Side-chain swaps in a minibinder against a bacterial DUF1285 protein

The target is a bacterial DUF1285 domain-containing protein, possibly a single domain of it.

Target sequence: MQGQPIETLSCKDGQPAIVIDKEGTWFYNGLPIINRQIILYFYKLLEASPAGGYQLRNAREVCPVEVQDAPFVVVSLWLSVGQPQQFCIKLNDDTVEPLDLKTLTIGPGNIPYCRVKQSRFRARLLRAPYYRLAESVQQEGETAFFIELNGERHYLGTA

Starting binder sequence: QEEEEEEHKIKLFLLLIELQFKGSKSSEAAVNRLQKRLLNAAENEEKIDADEIEEEIEELLRRQ

Backbone model:
């Protein structure tokens, strides 16, 4: 079988056909993709584009993806028990991983983000997991906020 | 060689999404069958006849 060039899939006047909005909802040409199994398959193909931005890629196809905020969202967060304590997060691709507190940032509009998938992607914390994380936040003085985990203080930026 | 099995699957899923959105109840069974076929092929790294599936989806779209 002969190798073939990779086909670039696109749609309207050079704009990406696939969009992930700020809530983690996928769209194709403005149509919401609600089929969960297709979204999970697409997440397996998602990668950073060499030109910047994101794309779906397999052996024969490249499909640009517009990410309006973060490519992933955190849908659940909880504190594990037993071993050294860690927060666990569930992403909207149904995977679970530890929250890397070192990557936790507060962006514009007081929106929390972290990095996921071995720091390959940014994830936005949705409201419920944000509230759960906030339950562990402590205040030092009037302007410093931190989370204490395993005897260490993790400061969340100075308010 | 193995990568030929992945050929055109993104395009086919996108066409299927379009059919699912534009289709009537009469196309619903075909959408579910084709979706299952594509997802099984992707999970099991099975070859598919992408041209045949594309033609089937496009015919169904024309009937809408």
């Amino acid at each position: 079988m002969q190798g073939q060039p990779i086909e670039t899939l696109s749609c309207k006047d050079g704009q990406p056909a696939i969009v992930i909005d700020k809530e983690g909802t996928w769209f194709y040409n403005g149509l919401p993709i609600i089929n969960r199994q297709i979204i999970l398959y697409f997440y397996k193909l998602l990668e950073a584009s060499p030109a910047g931005g994101y794309q779906l890629r397999n052996a024969r196809e490249v499909c640009p993806v517009e990410v309006q905020d973060a490519p992933f969202v955190v849908v659940s967060l909880w504190l594990s028990v037993g071993q050294p304590q860690q927060f666990c997060i569930k992403l909207n691709d149904d995977t679970v991983e530890p929250l890397d507190l070192k990557t936790l940032t507060i962006g514009p509009g007081n929106i929390p983000y972290c990095r996921v998938k071995q720091s390959r992607f940014r994830a936005r914390l949705l409201r419920a997991p944000y509230y759960r994380l906030a339950e562990s936040v402590q205040q030092e003085g009037e302007t410093a906020f931190f989370i204490e985990l395993n005897g260490e203080r993790h400061y969340l930026g100075t308010a | 060689q193995e990568e030929e099995e992945e050929e055109h699957k993104i395009k086919l899923f996108l066409l299927l999404i379009e059919l699912q959105f534009k289709g009537s109840k009469s196309s619903e069974a075909a959408v579910n069958r084709l979706q299952k076929r594509l997802l099984n092929a992707a999970e099991n790294e099975e070859k598919i006849d992408a041209d045949e599936i594309e033609e089937e989806i496009e015919e169904l779209l024309r009937r809408q």

All structures and effects described here are computed predictions for the binding interface, not measurements.

Trial 1 applies H8R+F21Q to the starting binder, which is the first reference (the best design so far). Binder H8 only grazes target E7, R60 and E61, while F21 rests on target L31 and P32. Engineered into the reference, the pair is predicted to tighten binding, and both swaps are carried forward. R8 lies against target E61, and Q21 keeps the L31 contact while hydrogen bonding to the backbone of target Y28 and L31. An amide may suit this exposed backbone better than a ring does, though neither swap is tested alone.

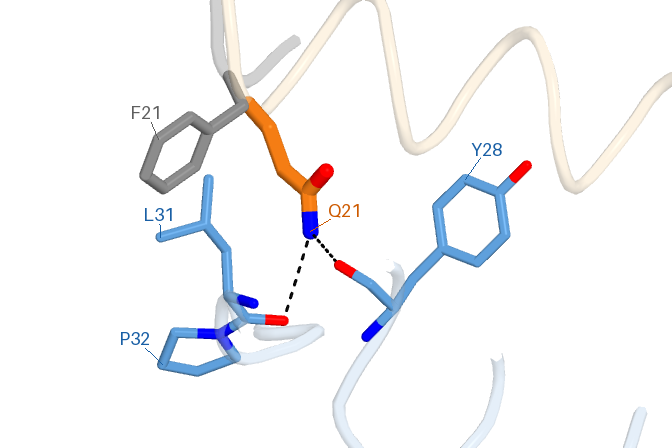
F21Q near target Y28, L31 and P32, with the old side chain gray, the new one orange and target residues blue. Each close-up shows one of several predicted models, with close polar atoms joined by dashes; a bond that most other predictions lack is treated as absent in the text.

Trial 2 is E6K+L16A+Q20R. Binder E6 makes a backbone hydrogen bond with target N58, L16 brushes target I38, and Q20 hydrogen bonds to target N35. The swaps yield a binder expected to grip the target far less firmly than the reference. No reliable pose emerges, so contacts cannot explain the loss.

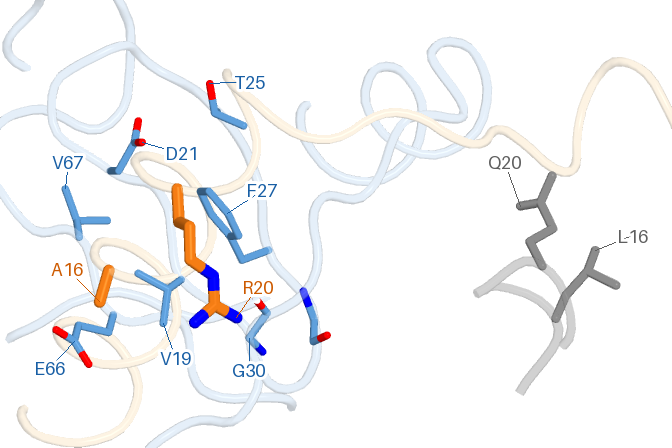
Q20R and L16A, laid onto the earlier design's pose, with target residues including F27, Y28 and G30.

Trial 3 is R8E+L14F+L39R. Binder R8 touches target E61, L14 sits against target I18, Y28 and F42, and L39 lies on target Q37 and Y41. The predicted effect on binding, judged against the reference, is a large reduction. F14 reaches further, to target L9 and C63, but binder I10 loses target R57 and N58. R39 hydrogen bonds to Q37 and leaves Y41, and E8 sets an acid beside E61. Crowding by the ring and charge repulsion are both plausible causes.

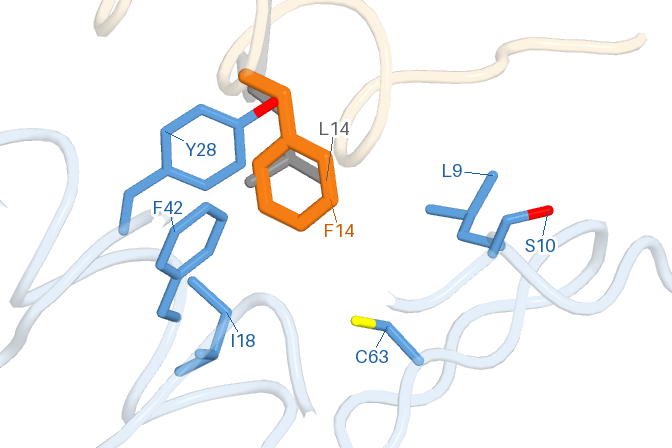
L14F among target L9, I18, Y28, F42 and C63.

Trial 4 is E3A+E7G+K9N. Binder E3 skims target R60, E7 forms a salt bridge with it, and K9 makes a backbone hydrogen bond with target E61. Per the model, the combination probably boosts affinity, and it becomes the reference. N9 keeps the E61 bond, rests on target Y41, and hydrogen bonds to target Y41 and N58. G7 trades the salt bridge for backbone hydrogen bonds with target N58 and R60, while A3 just brushes target A59. Smaller residues may let the first helix settle against this loop, although the credit cannot be divided.

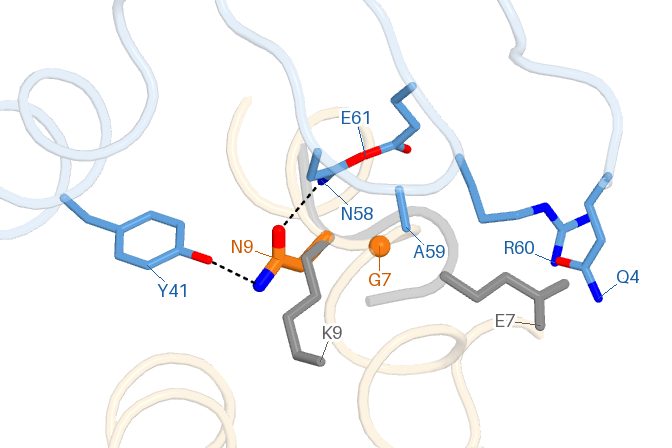
K9N and E7G beside target Y41, N58, A59, R60 and E61.

Trial 5 is K11S+E45G. Binder K11 touches target L9 and makes a backbone hydrogen bond with target E61, while loop residue E45 has no lasting target contact. No effect on affinity is expected, and the reference stands. S11 keeps both contacts and adds a hydrogen bond to E61, G45 stays clear of the target, and binder G7 loses its bond to target R60. The long lysine side chain appears dispensable.

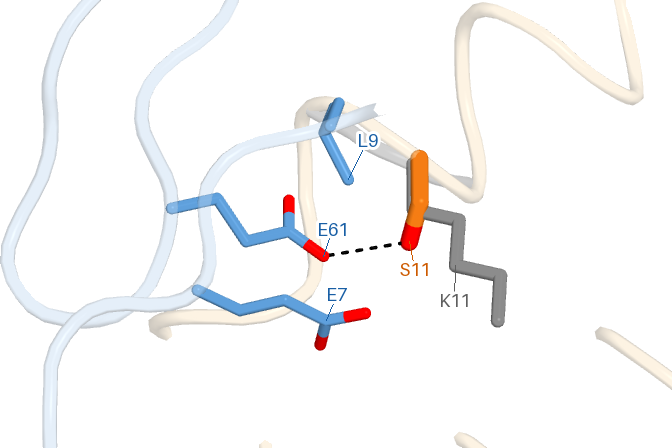
K11S near target E7, L9 and E61.

Trial 6 is K11S+L39F+E55D. Binder K11 again starts against target L9 and E61, L39 lies on target Q37 and Y41, and E55 makes no steady contact from the third helix. With these swaps in place, predicted binding stays about level, and none is kept. S11 behaves as before, F39 adds target I38, and D55 remains uninvolved. Binder Q35 loses I38, so the ring may merely replace a neighbor's contact.

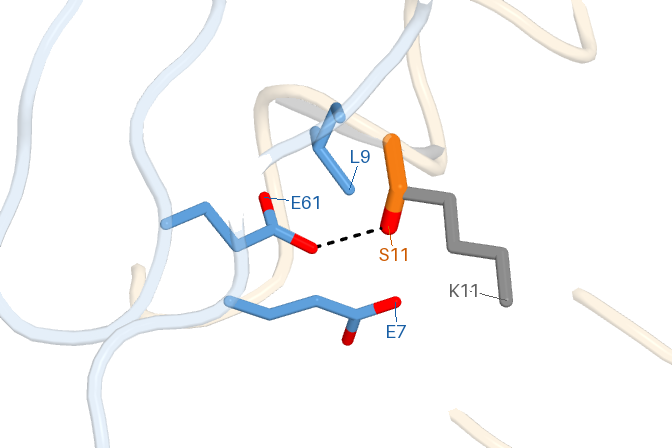
K11S with target E7, L9 and E61.

Trial 7 is E6H+R8Q+L14Y. Binder E6 bonds to target N58, R8 now lies against the like-charged target R60, and L14 contacts target I18, Y28 and F42. Built into the reference, the swaps loosen modelled binding. H6 has no steady contact, and Q8 only grazes target Y41 and N58. Y14 adds target A17 and C63, but binder I10 loses target R57. As in trial 3, a ring at position 14 may reach more surface at the expense of fit.

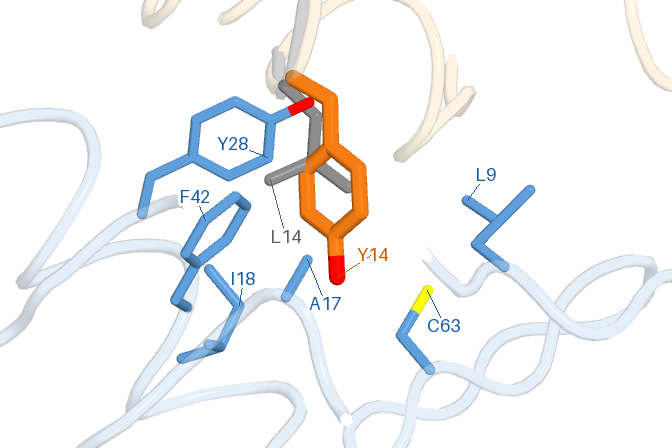
L14Y among target A17, I18, Y28, F42 and C63.

Trial 8 is N9I+I17P+Q20K. Binder N9 hydrogen bonds to target Y41 and N58, I17 covers target Y28, I33, I38 and F42, and Q20 bonds to target N35. The resulting binder is predicted to hold the target much less firmly than the reference. I9 still touches Y41 but cannot make the amide's hydrogen bonds, P17 retains only I33, and K20 loses steady contact. Proline, which lacks a backbone NH, probably also disturbs the helix, compounding the lost polar and nonpolar contacts.

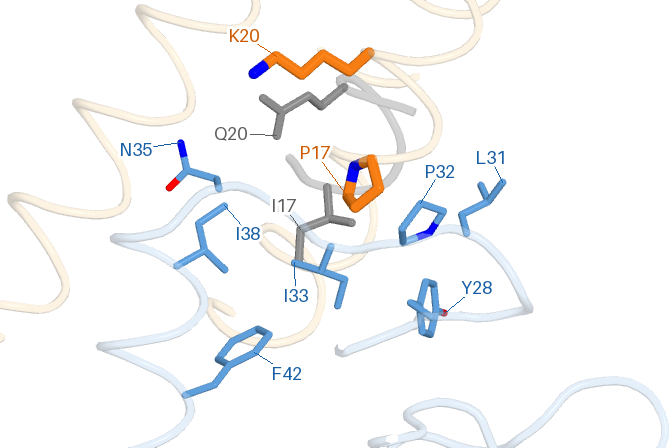
I17P and Q20K facing target Y28, I33, N35, I38 and F42.

Trial 9 is R8L+F13L+A42S. Binder R8 lies on target R60, F13 sits against target I38, Y41 and F42, and A42 touches target Y41. Relative to the reference, the computed effect on binding is a reduction. L8 moves to target Y41 and N58, L13 keeps all three partners, and S42 scarcely reaches Y41. Leucine may fill this aromatic patch less well than phenylalanine, and serine is a more polar neighbor for the tyrosine ring.

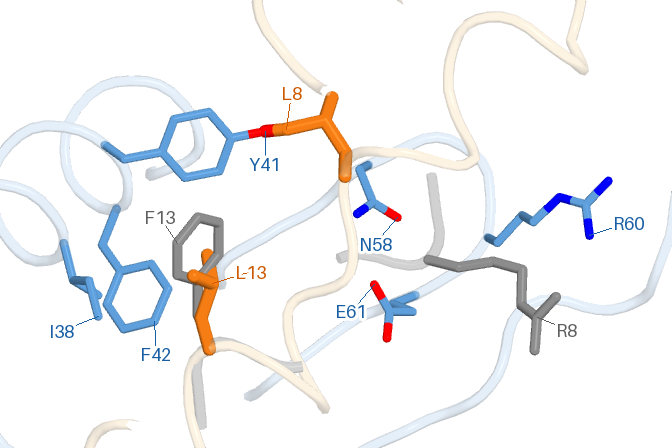
F13L and R8L near target I38, Y41, F42, N58 and R60.

Trial 10 is K11L+F13D+A42R. Binder K11 contacts target L9 and E61, F13 contacts target I38, Y41 and F42, and A42 meets Y41. According to the model, these swaps probably lower affinity. L11 and R42 keep the old partners, but D13 and binder L39 both lose Y41. A short, charged carboxylate is likely a poor match for the nonpolar surface that F13 covers.

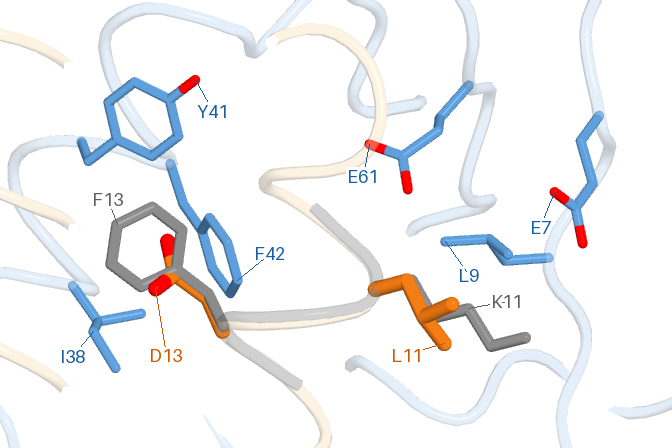
F13D and K11L near target L9, I38, Y41, F42 and E61.

Trial 11 is G7N+F13Y+Q21V. Binder G7 makes backbone bonds with target N58 and R60, F13 lies on target I38, Y41 and F42, and Q21 bonds to the backbone of target Y28 and L31. The expected effect on affinity is strongly detrimental. N7 only skims R60, and V21 touches L31 without hydrogen bonding. Y13 keeps its partners but brings a hydroxyl to a largely nonpolar site. The lost hydrogen bonds at both ends of the contact region may contribute.

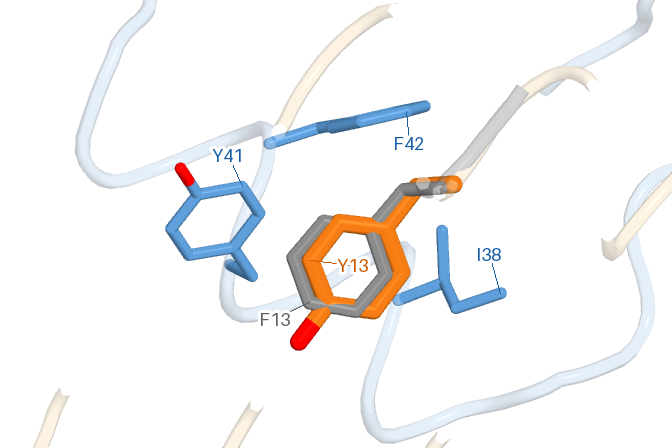
F13Y against target I38, Y41 and F42.

Trial 12 is F13I+Q21R. Binder F13 contacts target I38, Y41 and F42, and Q21 bonds to the backbone of target Y28 and L31. With the pair in place, predicted binding falls. I13 keeps the same partners, while R21 keeps both bonds and adds one to the backbone of target P32. These contacts do not explain the drop, though binder I17 loses F42, which may reflect poorer nonpolar packing around the branched isoleucine at 13.

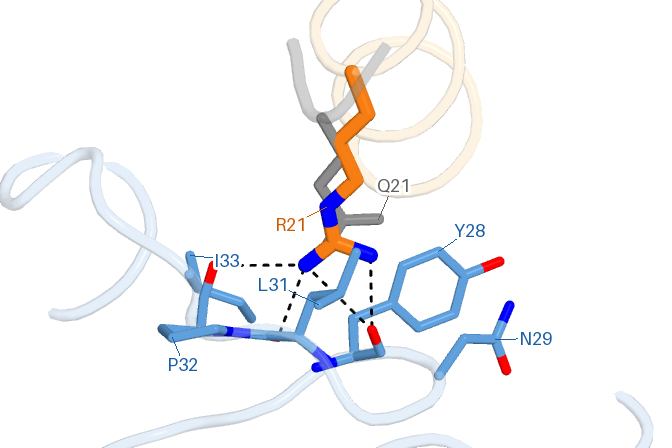
Q21R beside target Y28, L31, P32 and I33.

Trial 13 is E6A+G7A. Both binder residues make backbone hydrogen bonds with target N58, and G7 also bonds to the backbone of target R60. Introduced into the reference, the two alanines are predicted to roughly preserve binding, and they are not retained. A6 loses steady contact, while A7 keeps the N58 bond and touches target A59. A methyl group apparently fits at position 7, and neither the E6 contact nor the R60 bond seems essential.

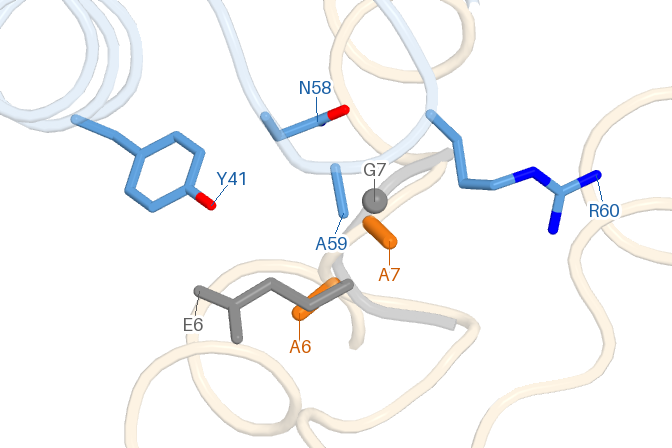
G7A and E6A near target Y41, N58, A59 and R60.

Trial 14 is E6D+I10R. Binder E6 bonds to target N58, and I10 nestles among target L9, L45, L56, R57, N58 and E61. The swaps give a binder whose modelled grip is far weaker than that of the reference, with no dependable pose. Since position 6 accepts alanine, the likelier cause is the long, charged arginine in a site lined with leucines.

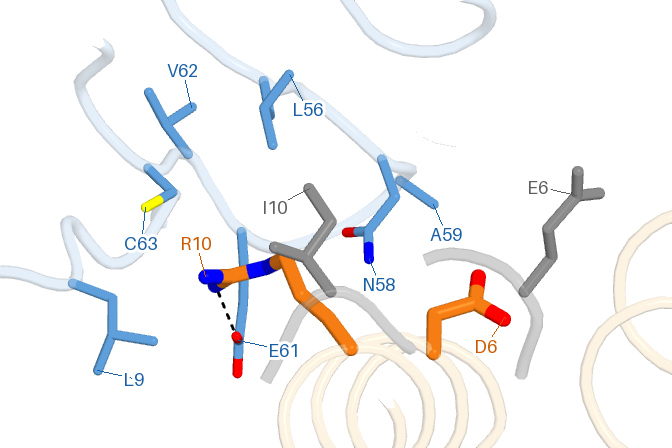
I10R and E6D with target L9, L56, N58, E61 and C63.

Trial 15 is L14Y+Q21M. Binder L14 touches target I18, Y28 and F42, and Q21 bonds to the backbone of target Y28 and L31. Judged against the reference, the predicted effect on binding is a reduction. Y14 spreads to target L9, A17 and C63, and binder I10 again loses target R57. M21 rests on Y28 and L31 without hydrogen bonding. The wider contact apparently does not make up for lost polar bonds or a shifted fit.

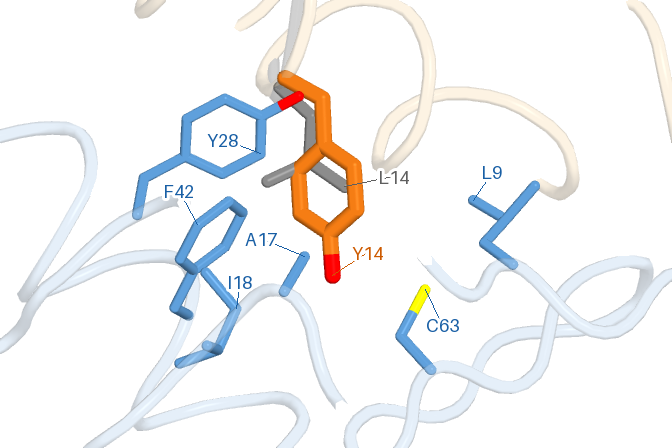
L14Y with target L9, A17, I18, Y28, F42 and C63.

Trial 16 is E6N+G7R+L14F. Binder E6 and G7 bond to target N58, G7 also to target R60, and L14 lies on target I18, Y28 and F42. Per the model, the combination probably reduces affinity. N6 has no steady contact, and R7 gives up the backbone bonds and places a positive charge beside R60. F14 adds target L9 and C63, while binder Q21 loses both its hydrogen bonds. Repulsion at the loop and a ring that nudges the helix could each contribute.

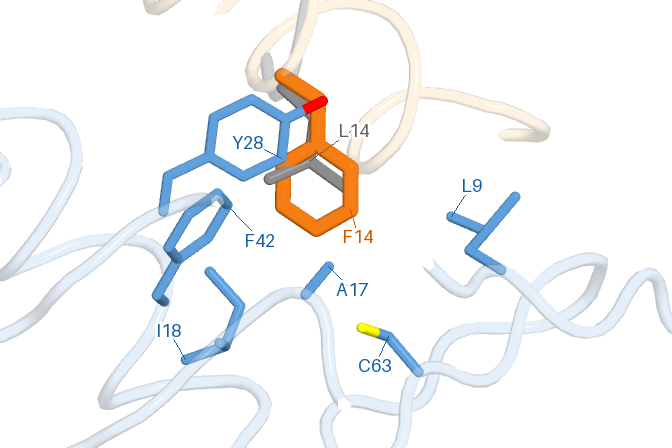
L14F with target L9, I18, Y28, F42 and C63.

Trial 17 is I10L+F13R+Q35N. Binder I10 sits in the site around target L45 and L56, F13 covers target I38, Y41 and F42, and Q35 hydrogen bonds to target N35 and Q37. The expected effect on affinity is detrimental. L10 gains F42 but loses target L9, R57 and N58, and R13 keeps its partners while bringing charge to them. The binder's new N35 makes neither hydrogen bond, perhaps because it is one carbon shorter.

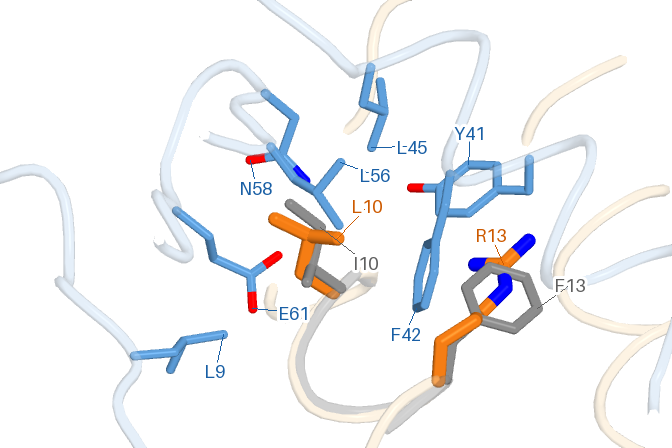
I10L and F13R among target L9, Y41, F42, L45 and L56.

The best design overall is the trial 4 binder, carrying E3A+E7G+H8R+K9N+F21Q. It has a confidently modelled interface and is predicted to bind far better than the starting binder.

Final binder sequence: QEAEEEGRNIKLFLLLIELQQKGSKSSEAAVNRLQKRLLNAAENEEKIDADEIEEEIEELLRRQ

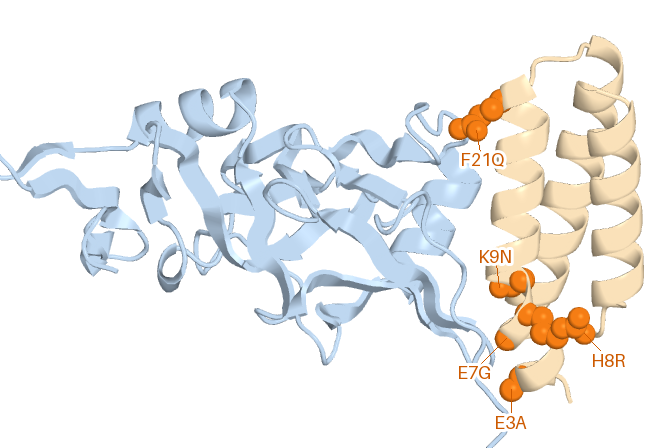
The final complex, with the target pale blue, the binder pale orange and the side chains that differ from the start as orange spheres.

The predictions favor a nonpolar stripe along the binder's first helix: I10 against target L9, L45 and L56, F13 against I38, Y41 and F42, L14 against I18, Y28 and F42, and I17 against Y28, I33, I38 and F42. Every variant that alters this stripe fares worse, although each also carries another swap.

Around the stripe, they favor neutral amides: binder N9 for target Y41 and N58, Q20 for target N35, Q21 for the backbone of target Y28 and L31, and Q35 for target N35 and Q37. Glycine or alanine suits binder position 7, beside the target's N58 to R60 segment. Binder L39 and A42 cover target Y41 from the second helix, and there is latitude for alanine at 6, serine at 11 and phenylalanine at 39. The predictions argue against charge at binder positions 10 and 13, aromatic rings at 14, proline at 17 and larger side chains at 7, and they do not reliably reward a side chain simply for touching more of the target.